# Fitting a nanobody to a bacterial truncated hemoglobin

A tyrosine on a helix lies at the heart of this site on the group 1 truncated hemoglobin of Gammaproteobacteria. Around it are hydrophobic side chains, acidic residues and a loop with backbone available for hydrogen bonding.

Target: MKPFLTSVVLIFALTGCATTPNSLYDQLGGKDNIAQAVDYFIDGIAFDPQIYPYFAETNIERFRDKMVEQLCFEAGGPCEYSGDSMEQVHAGMNVNEADFNRLVDLLVDAMTKAGISHRAQNQLLAKLAPMRKDIIYK

Starting nanobody: QVQLVESGGGLVQPGGSLRLSCVDSRSIFSSYNMNWYRQAPGKERELVAALLEGGGPYYADSVKGRFTISRDNAKNTVYLQMRDLKPEDTAVYYCNLNRFRRNEKTPWGQGTQVTVSS

The predicted pose of the binder on its target:
Amino acid sequence: MKPFLTSVVLIFALTGCATTPNSLYDQLGGKDNIAQAVDYFIDGIAFDPQIYPYFAETNIERFRDKMVEQLCFEAGGPCEYSGDSMEQVHAGMNVNEADFNRLVDLLVDAMTKAGISHRAQNQLLAKLAPMRKDIIYK
Amino acid sequence: QVQLVESGGGLVQPGGSLRLSCVDSRSIFSSYNMNWYRQAPGKERELVAALLEGGGPYYADSVKGRFTISRDNAKNTVYLQMRDLKPEDTAVYYCNLNRFRRNEKTPWGQGTQVTVSS
């Protein structure tokens, strides 16, 4: 009885915890590291004359919280999507393609600073790619 | 509470020059981005120039090549040098400082009126 029950418990524990493939959320380093990447992204915006004007009057605390929530949600993390749509957030900003590409570069730099692998960065960017049309033409 | 006083506005002819000043009676914080906005009658306030902490200046397309933002940290003053002024530059000009990463912005002052009369 003990060897059989112990084997079943160990198999479930190892299968559920130790042998589970890393999700994109785990590869990003969880919510705390996603928040750190967002903080680096905000730093990049603050120092970039090309991008800063889009955000000069933004409520950065709200932006930070919503971006962490959205990246966590898109990565399959334990987060609810509770903010405005990306289309609603970007309405009236008139982001052109060059500035959108610069934003992506700042996000890539931020994720690199947060220690996120290029593979995880690319997987996250692929999940965000459909939102491009909600950003550029709004 | 940080208190900013804008000055240096006035009435000028097209093609003229003005130098706006923005003075903090207390120390300007080193982590602040420095901004000049303007608001014409019936229009929304727009950012026309910014001096970023680690970066170069920003200028709106409508003022590039004509306006220059600068600072004098010893005098706690931010300047906006305006040259080749045009009637469309007529507005109340405001400065503010923000610690962008901390969501901290100075309140809006009364501004300084710039009138370019043809």

All structures and effects described here come from computational prediction, not measurement. Residues are numbered sequentially along each chain, not by an antibody scheme, and mutations are always in the binder.

At the start, target Y52 accepts or donates hydrogen bonds with binder N35 of CDR1 and N98 of CDR3. CDR2 covers the target from F47 to P53, while CDR3 reaches from the helix carrying target D43 to the loop around target E57. This nanobody is the first working design.

## Around the tyrosine and its neighboring helix

Round 1 makes N35→Q/G55→F/Y58→L/R101→L. Binder N35 bonds to target Y52, G55 grazes target F47, Y58 rests on target P49 and P53, and R101 forms a salt bridge with target D43. The variant ranks far worse. It has no reliable pose, so the damage cannot be traced to a particular contact.

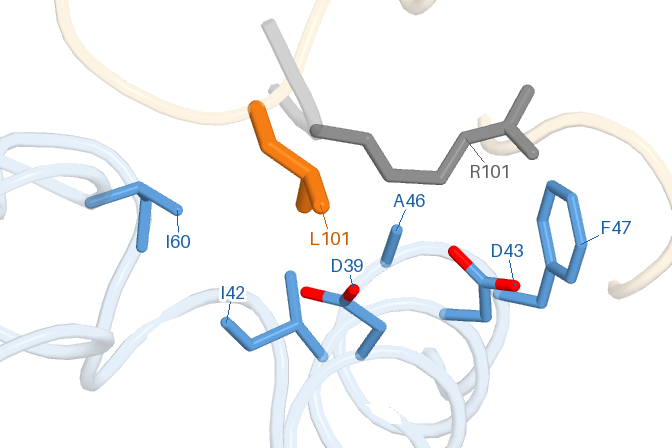
R101→L is overlaid on the earlier pose near target D39 and D43, with the old side chain gray, the new one orange and target residues blue. Here and below, any dashes link polar atoms that lie close in one sampled model; only those that persist from model to model count as bonds in the text.

Round 2 tries L52→N/E53→D/F100→V. Binder L52 spans target F47, D48, P49 and Y52, and E53 leans on target F47. Binder F100 fills a hydrophobic patch formed by target I42, I45, A46, Y52, F55 and I60. The modelled interface deteriorates. The asparagine keeps only target F47, which the aspartate hardly reaches, and the valine retains target A46, Y52 and I60. Lost packing probably outweighs a new salt bridge from binder R101 to target D39.

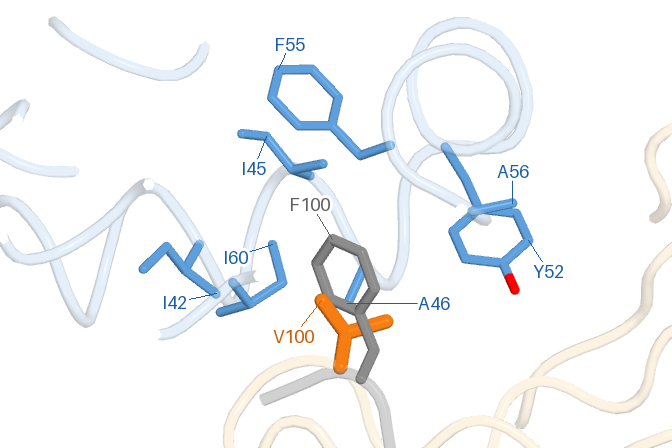
F100→V is shown among target I42, I45, A46, Y52, F55 and I60.

Round 3 introduces E53→Q/G56→N/F100→I/R101→F. The old residues respectively touch target F47, skim target P49, fill the hydrophobic patch and pair with target D43. The result is expected to be a weaker binder. The glutamine stays on target F47 and the asparagine meets P49, but the isoleucine reaches only target Y52, F55 and I60. Binder F101 lies against target D39 with no charge to offer it. Thinner packing and the missing salt bridge are plausible causes.

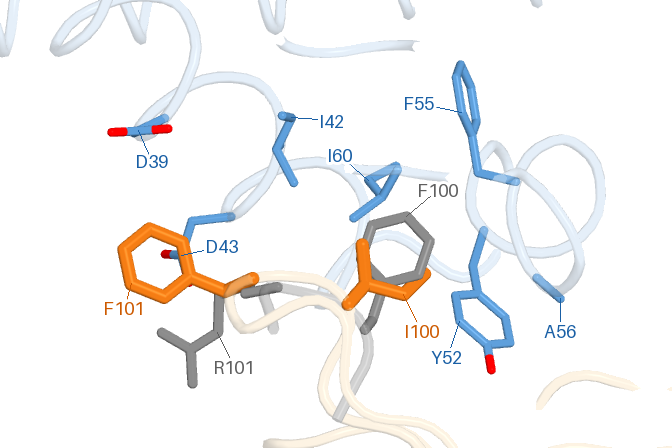
F100→I/R101→F appears with target D39, D43, Y52, F55 and I60.

Round 4 combines N33→M/Y58→M/R101→Y/N103→T. Binder N33 bonds to the backbone of target A46, and N103 to target N59 and the I60 backbone. Binder Y58 covers the target prolines, and R101 pairs with target D43. The set is predicted to be strongly deleterious. No dependable pose emerges, perhaps because several polar anchors change together.

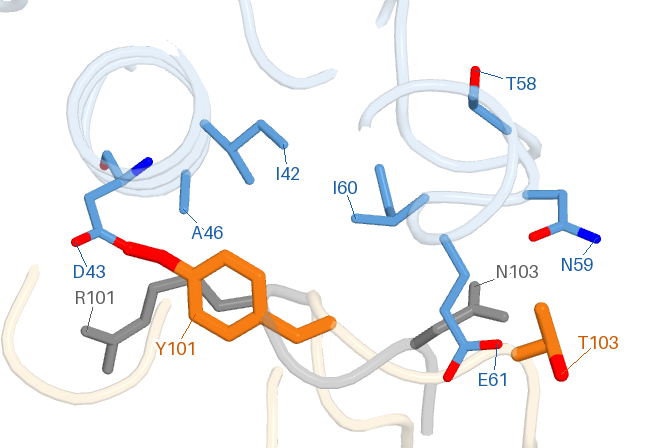
R101→Y/N103→T is drawn beside target D43, N59, I60 and E61.

## The hydrophobic patch and the prolines

Round 5 makes G54→N/Y58→W/F100→L/K105→R. Binder G54 skims target F47, Y58 covers the prolines, F100 occupies the patch, and K105 bonds to the backbone of target E57 and T58. This variant ranks better and becomes the working design.

Binder N54 now lies against target F47, and W58 keeps both prolines. Binder L100 touches target A46, F55 and I60, while R105 bonds to the target A56 backbone and rests on E57. Proline rings stack well on aromatic faces, so the broader tryptophan may help, although no mutation is isolated. The leucine touches fewer residues than the phenylalanine did, a reminder that contacts alone do not rank designs.

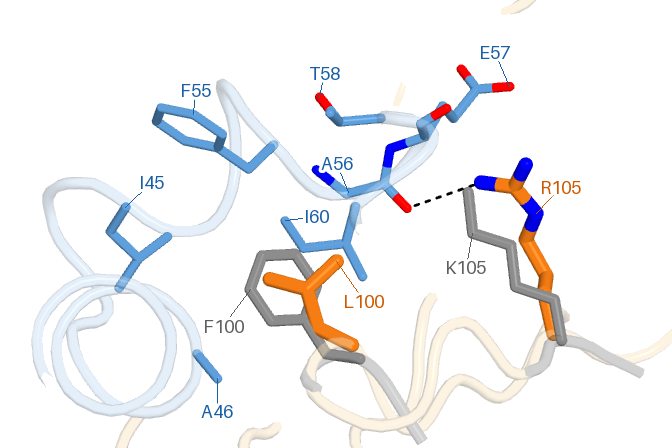
F100→L/K105→R is shown with target A46, F55, A56, E57 and I60.

Round 6 tests N35→R/P57→R/L100→I. Binder N35 bonds to target Y52, P57 grazes target P49, and L100 sits in the patch. A much weaker binder is predicted, with no trustworthy placement. A long, charged arginine may fit poorly where a small amide meets the tyrosine.

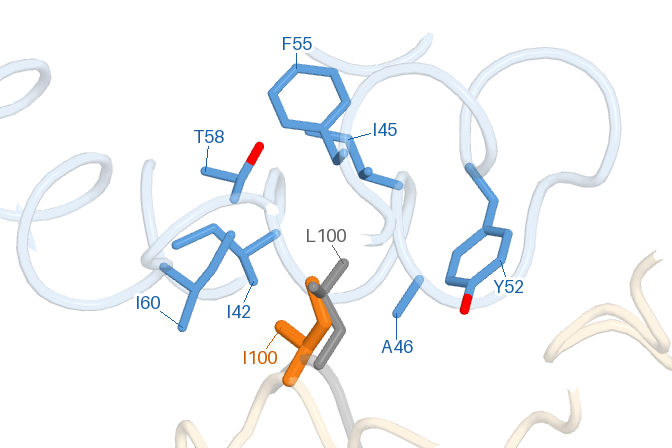
L100→I is overlaid on the earlier pose among target A46, Y52, F55 and I60.

Round 7 brings N54→D/G56→R/L100→A/N103→W. The outgoing residues respectively contact target F47, brush target P49, occupy the patch and bond to target N59 and I60. The design ranks far worse, and its pose is uncertain. Alanine offers little hydrophobic surface and tryptophan cannot reproduce an amide's bonding, either of which could contribute.

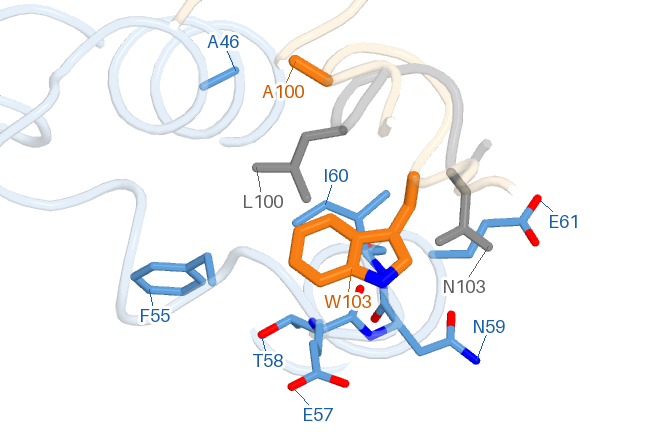
L100→A/N103→W is overlaid on the earlier pose near target F55, N59 and I60.

Round 8 installs aromatics through N35→W/L52→Y/G55→Y/G56→Y. Binder N35 and L52 both touch target Y52, while the glycines lightly contact the target's F47 and P49 surface. The modelled interface deteriorates sharply, leaving no settled pose. So much added bulk may crowd the site.

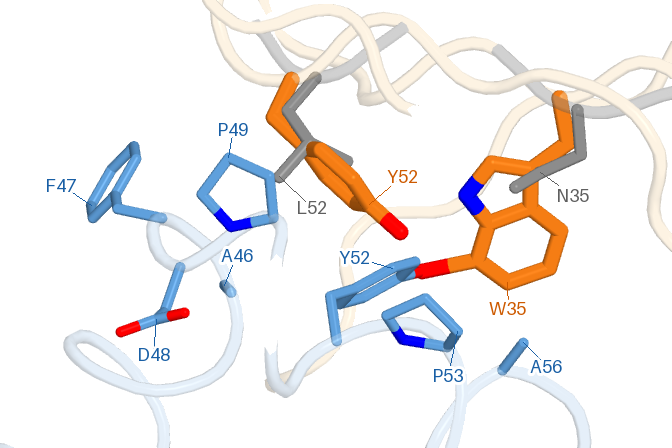
N35→W/L52→Y appears beside target F47, P49, Y52 and P53.

## The acidic residues, the loop and the CDR2 face

Round 9 makes N98→D/R101→K/R105→N. Binder N98 bonds to target Y52 and the A56 backbone, R101 pairs with target D43, and R105 holds target A56 and E57. The combination is predicted to be highly deleterious. The aspartate keeps the tyrosine bond and the lysine keeps the salt bridge, but both bonds to target A56 vanish, and binder N105 has no stable partner. A looser hold on the loop and a less positive CDR3 facing an acidic surface are likely reasons.

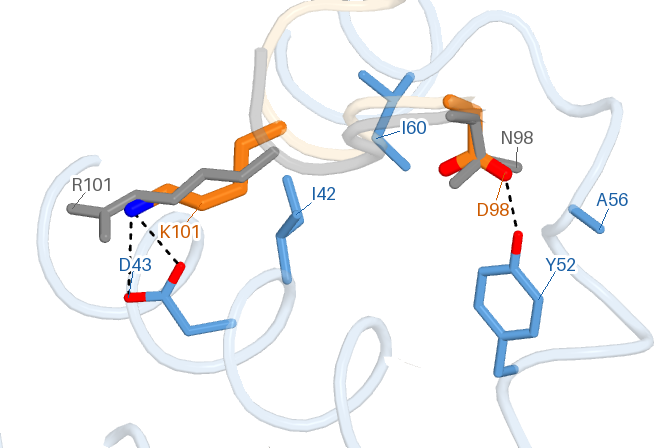
N98→D/R101→K is drawn with target D43, Y52 and A56.

Round 10 tries N35→H/N98→D/L100→I/R105→K. Both asparagines bond to target Y52, the leucine sits in the patch, and the arginine holds the target loop. The variant ranks far worse and cannot be placed with confidence. Even chemically modest substitutions can be costly together, though the cause here is unresolved.

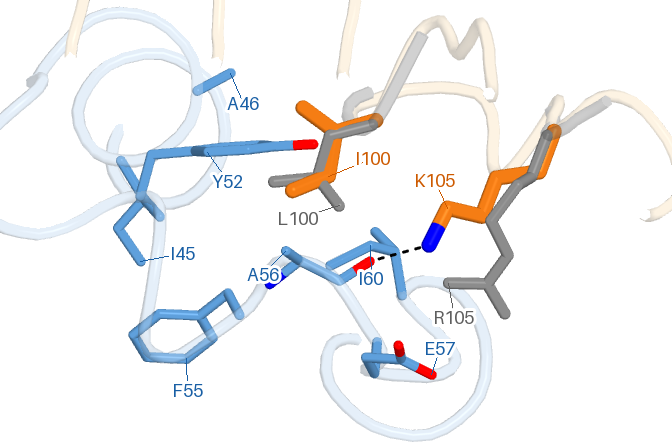
L100→I/R105→K is shown near target F55, A56, E57 and I60.

Round 11 pairs E53→F/R101→F, replacing a glutamate on target F47 and the arginine on target D43. It is expected to give a weaker binder. Both new rings settle against target F47, and that packing apparently fails to repay the lost salt bridge.

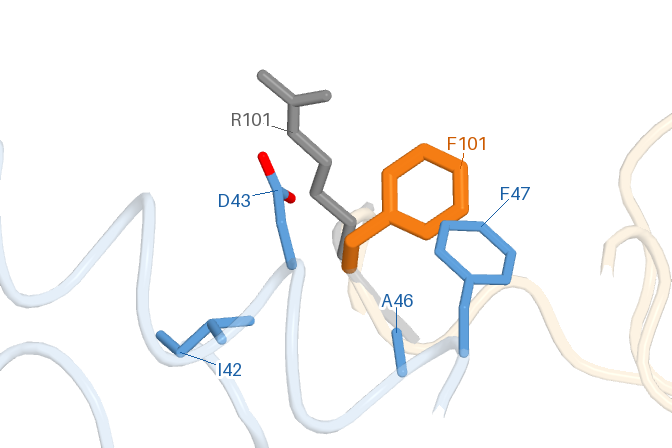
R101→F appears with target I42, D43, A46 and F47.

Round 12 introduces L52→F/G56→K/R101→L. Binder L52 spans target F47 to P49 and Y52, G56 skims target P49, and R101 pairs with target D43. The modelled interface deteriorates severely. There is no reliable pose to inspect, but leucine cannot form the salt bridge, and the ring may be too large for binder position 52.

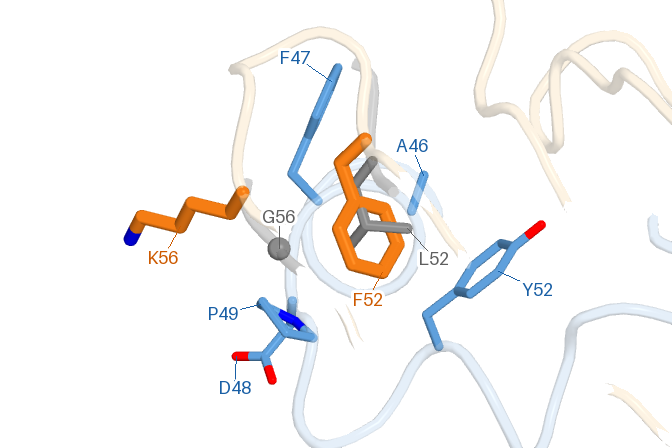
L52→F/G56→K is drawn beside target F47, D48, P49 and Y52.

Round 13 tests N103→R/R105→V. Binder N103 bonds to target N59 and the I60 backbone, and R105 to the target A56 backbone. The pair ranks far worse. The new arginine touches target I60, E61 and R64 without those hydrogen bonds, and the valine makes no lasting contact. Repulsion from target R64 probably compounds the loss of the loop anchors.

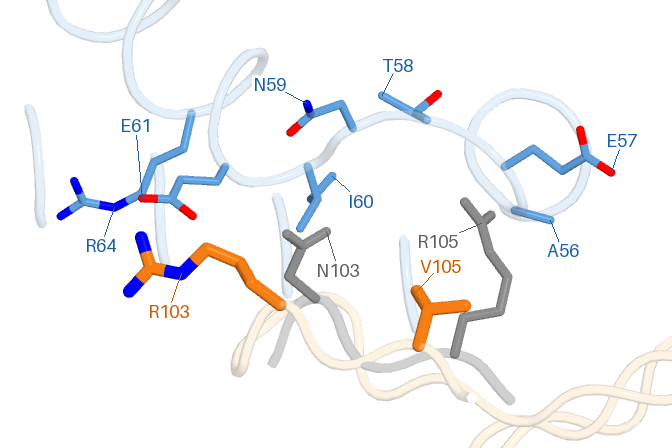
N103→R/R105→V is shown with target A56, E57, N59, I60, E61 and R64.

Round 14 makes L52→F/E53→K/N103→T. Binder L52 and E53 share target F47, while N103 bonds to target N59 and I60. A far weaker binder is expected, and no convincing pose is found. Crowding at binder position 52 or loss of the amide at 103 could be responsible.

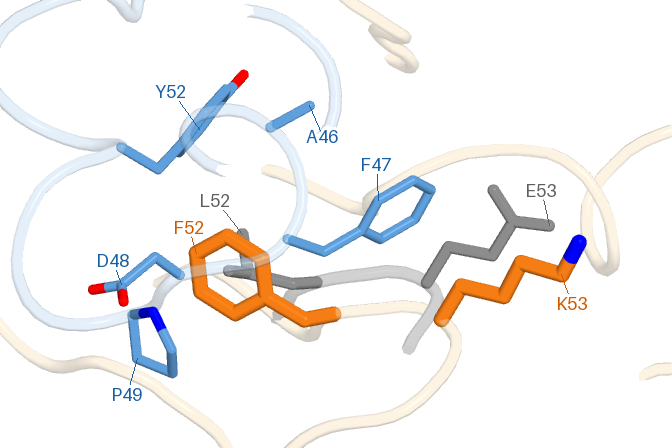
L52→F/E53→K appears near target F47, D48, P49 and Y52.

## The CDR2 turn and the polar contacts

Round 15 tries G55→L/L100→F. The glycine brushes target F47 and P49, and the leucine touches target A46, F55 and I60. The change is predicted to be strongly deleterious. The restored phenylalanine adds target I45 and Y52, and binder L55 meets target F47, yet binder N33 and N98 lose their bonds to the target backbone. Since the starting design accommodates F100, replacing the glycine may be what disturbs the fit, though this is not tested alone.

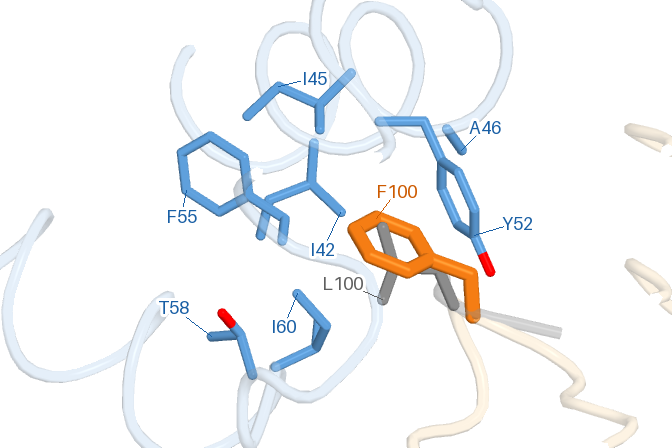
L100→F is drawn among target I45, A46, Y52, F55 and I60.

Round 16 introduces M34→N/G56→L. Binder M34 has no persistent target contact, and G56 only grazes target P49. The modelled interface improves, and both mutations enter the working design. The leucine lies against target P49 and binder N54 gains a bond to the target F47 backbone, although binder N33 loses its bond to target A46 and N35 its packing on target Y52. Covering the proline is a plausible benefit, but binder N34, still away from the target, could act indirectly.

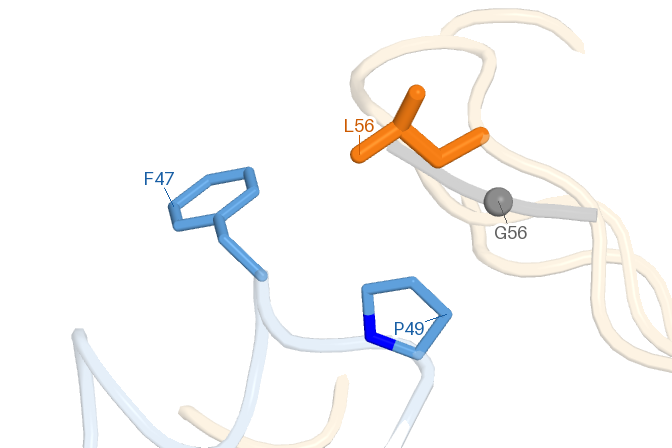
G56→L is shown beside target F47 and P49.

Round 17 combines E53→M/N98→V/R99→N. Binder E53 rests on target F47, N98 bonds to target Y52 and the A56 backbone, and R99 has no stable target partner. The variant is expected to be a stronger binder and becomes the working design.

The methionine keeps target F47, the valine only skims target Y52 and A56, and binder N99 stays out of contact. Elsewhere in the binder, N33 and N35 regain the contacts just lost, R101 adds target D39, and N103 gives up its bond to target N59. Methionine may suit the aromatic ring better than glutamate does, but the contacts do not fully explain the gain.

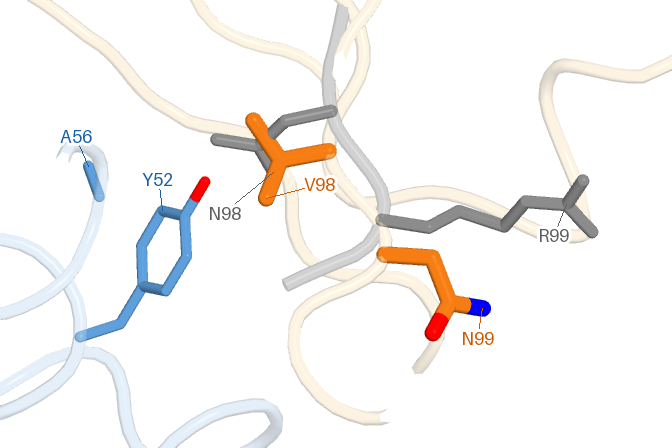
N98→V/R99→N appears with target Y52 and A56.

Round 18 makes N33→G/N103→S. Binder N33 bonds to the target A46 backbone and touches target Y52, while N103 bonds to the target I60 backbone. The design ranks worse. The glycine loses touch with the target, and the serine merely rests on target E61, suggesting that at least one of these asparagines is a useful anchor.

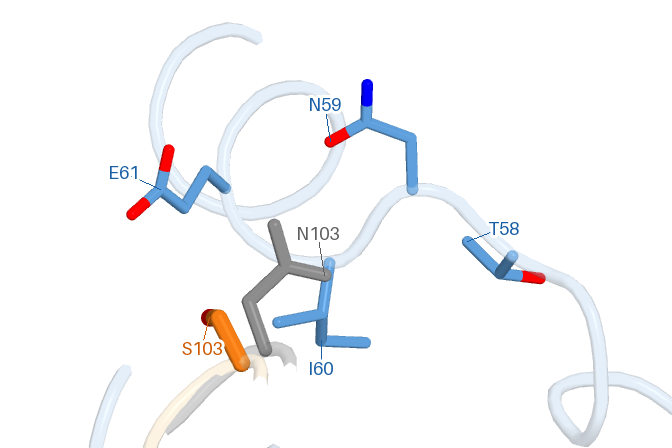
N103→S is drawn near target T58, N59, I60 and E61.

## The whole interface

The best design is that of round 17, which ranks far better than the start and has a confidently predicted interface. It carries M34→N/E53→M/G54→N/G56→L/Y58→W/N98→V/R99→N/F100→L/K105→R.

Final nanobody: QVQLVESGGGLVQPGGSLRLSCVDSRSIFSSYNNNWYRQAPGKERELVAALLMNGLPWYADSVKGRFTISRDNAKNTVYLQMRDLKPEDTAVYYCNLVNLRRNERTPWGQGTQVTVSS

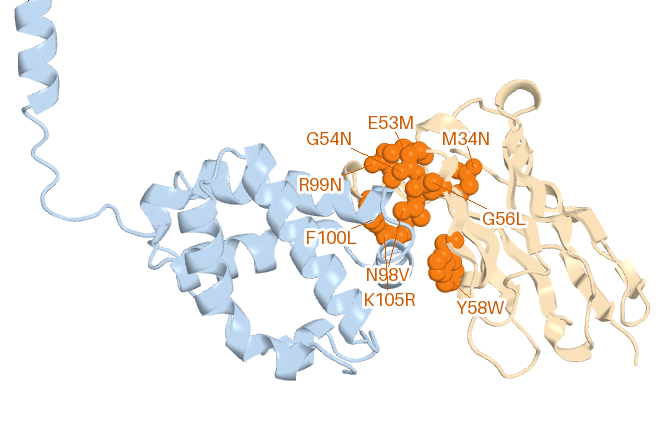
The final complex is shown with the target pale blue, the binder pale orange and side chains that differ from the start as orange spheres.

Because every round changes several residues, preferences at single positions are inferences. At the center, the predictions favor small amides at binder positions 33 and 35 and leucine at 52, all surrounding target Y52. They favor hydrophobic cover nearby: binder M53 on target F47, binder L56 and W58 on the target prolines, and binder L100 in the patch. Around the edge, they favor binder R101 against target D43, with binder N54, N103 and R105 bonding to the target backbone.

The predictions disfavor designs that enlarge binder positions 35 or 55, put an aromatic ring at 52, place aspartate at 98, or use alanine or a β-branched residue at 100. They also disfavor giving up binder R101, shortening binder R105, or replacing binder N103, including with a positive charge beside target R64.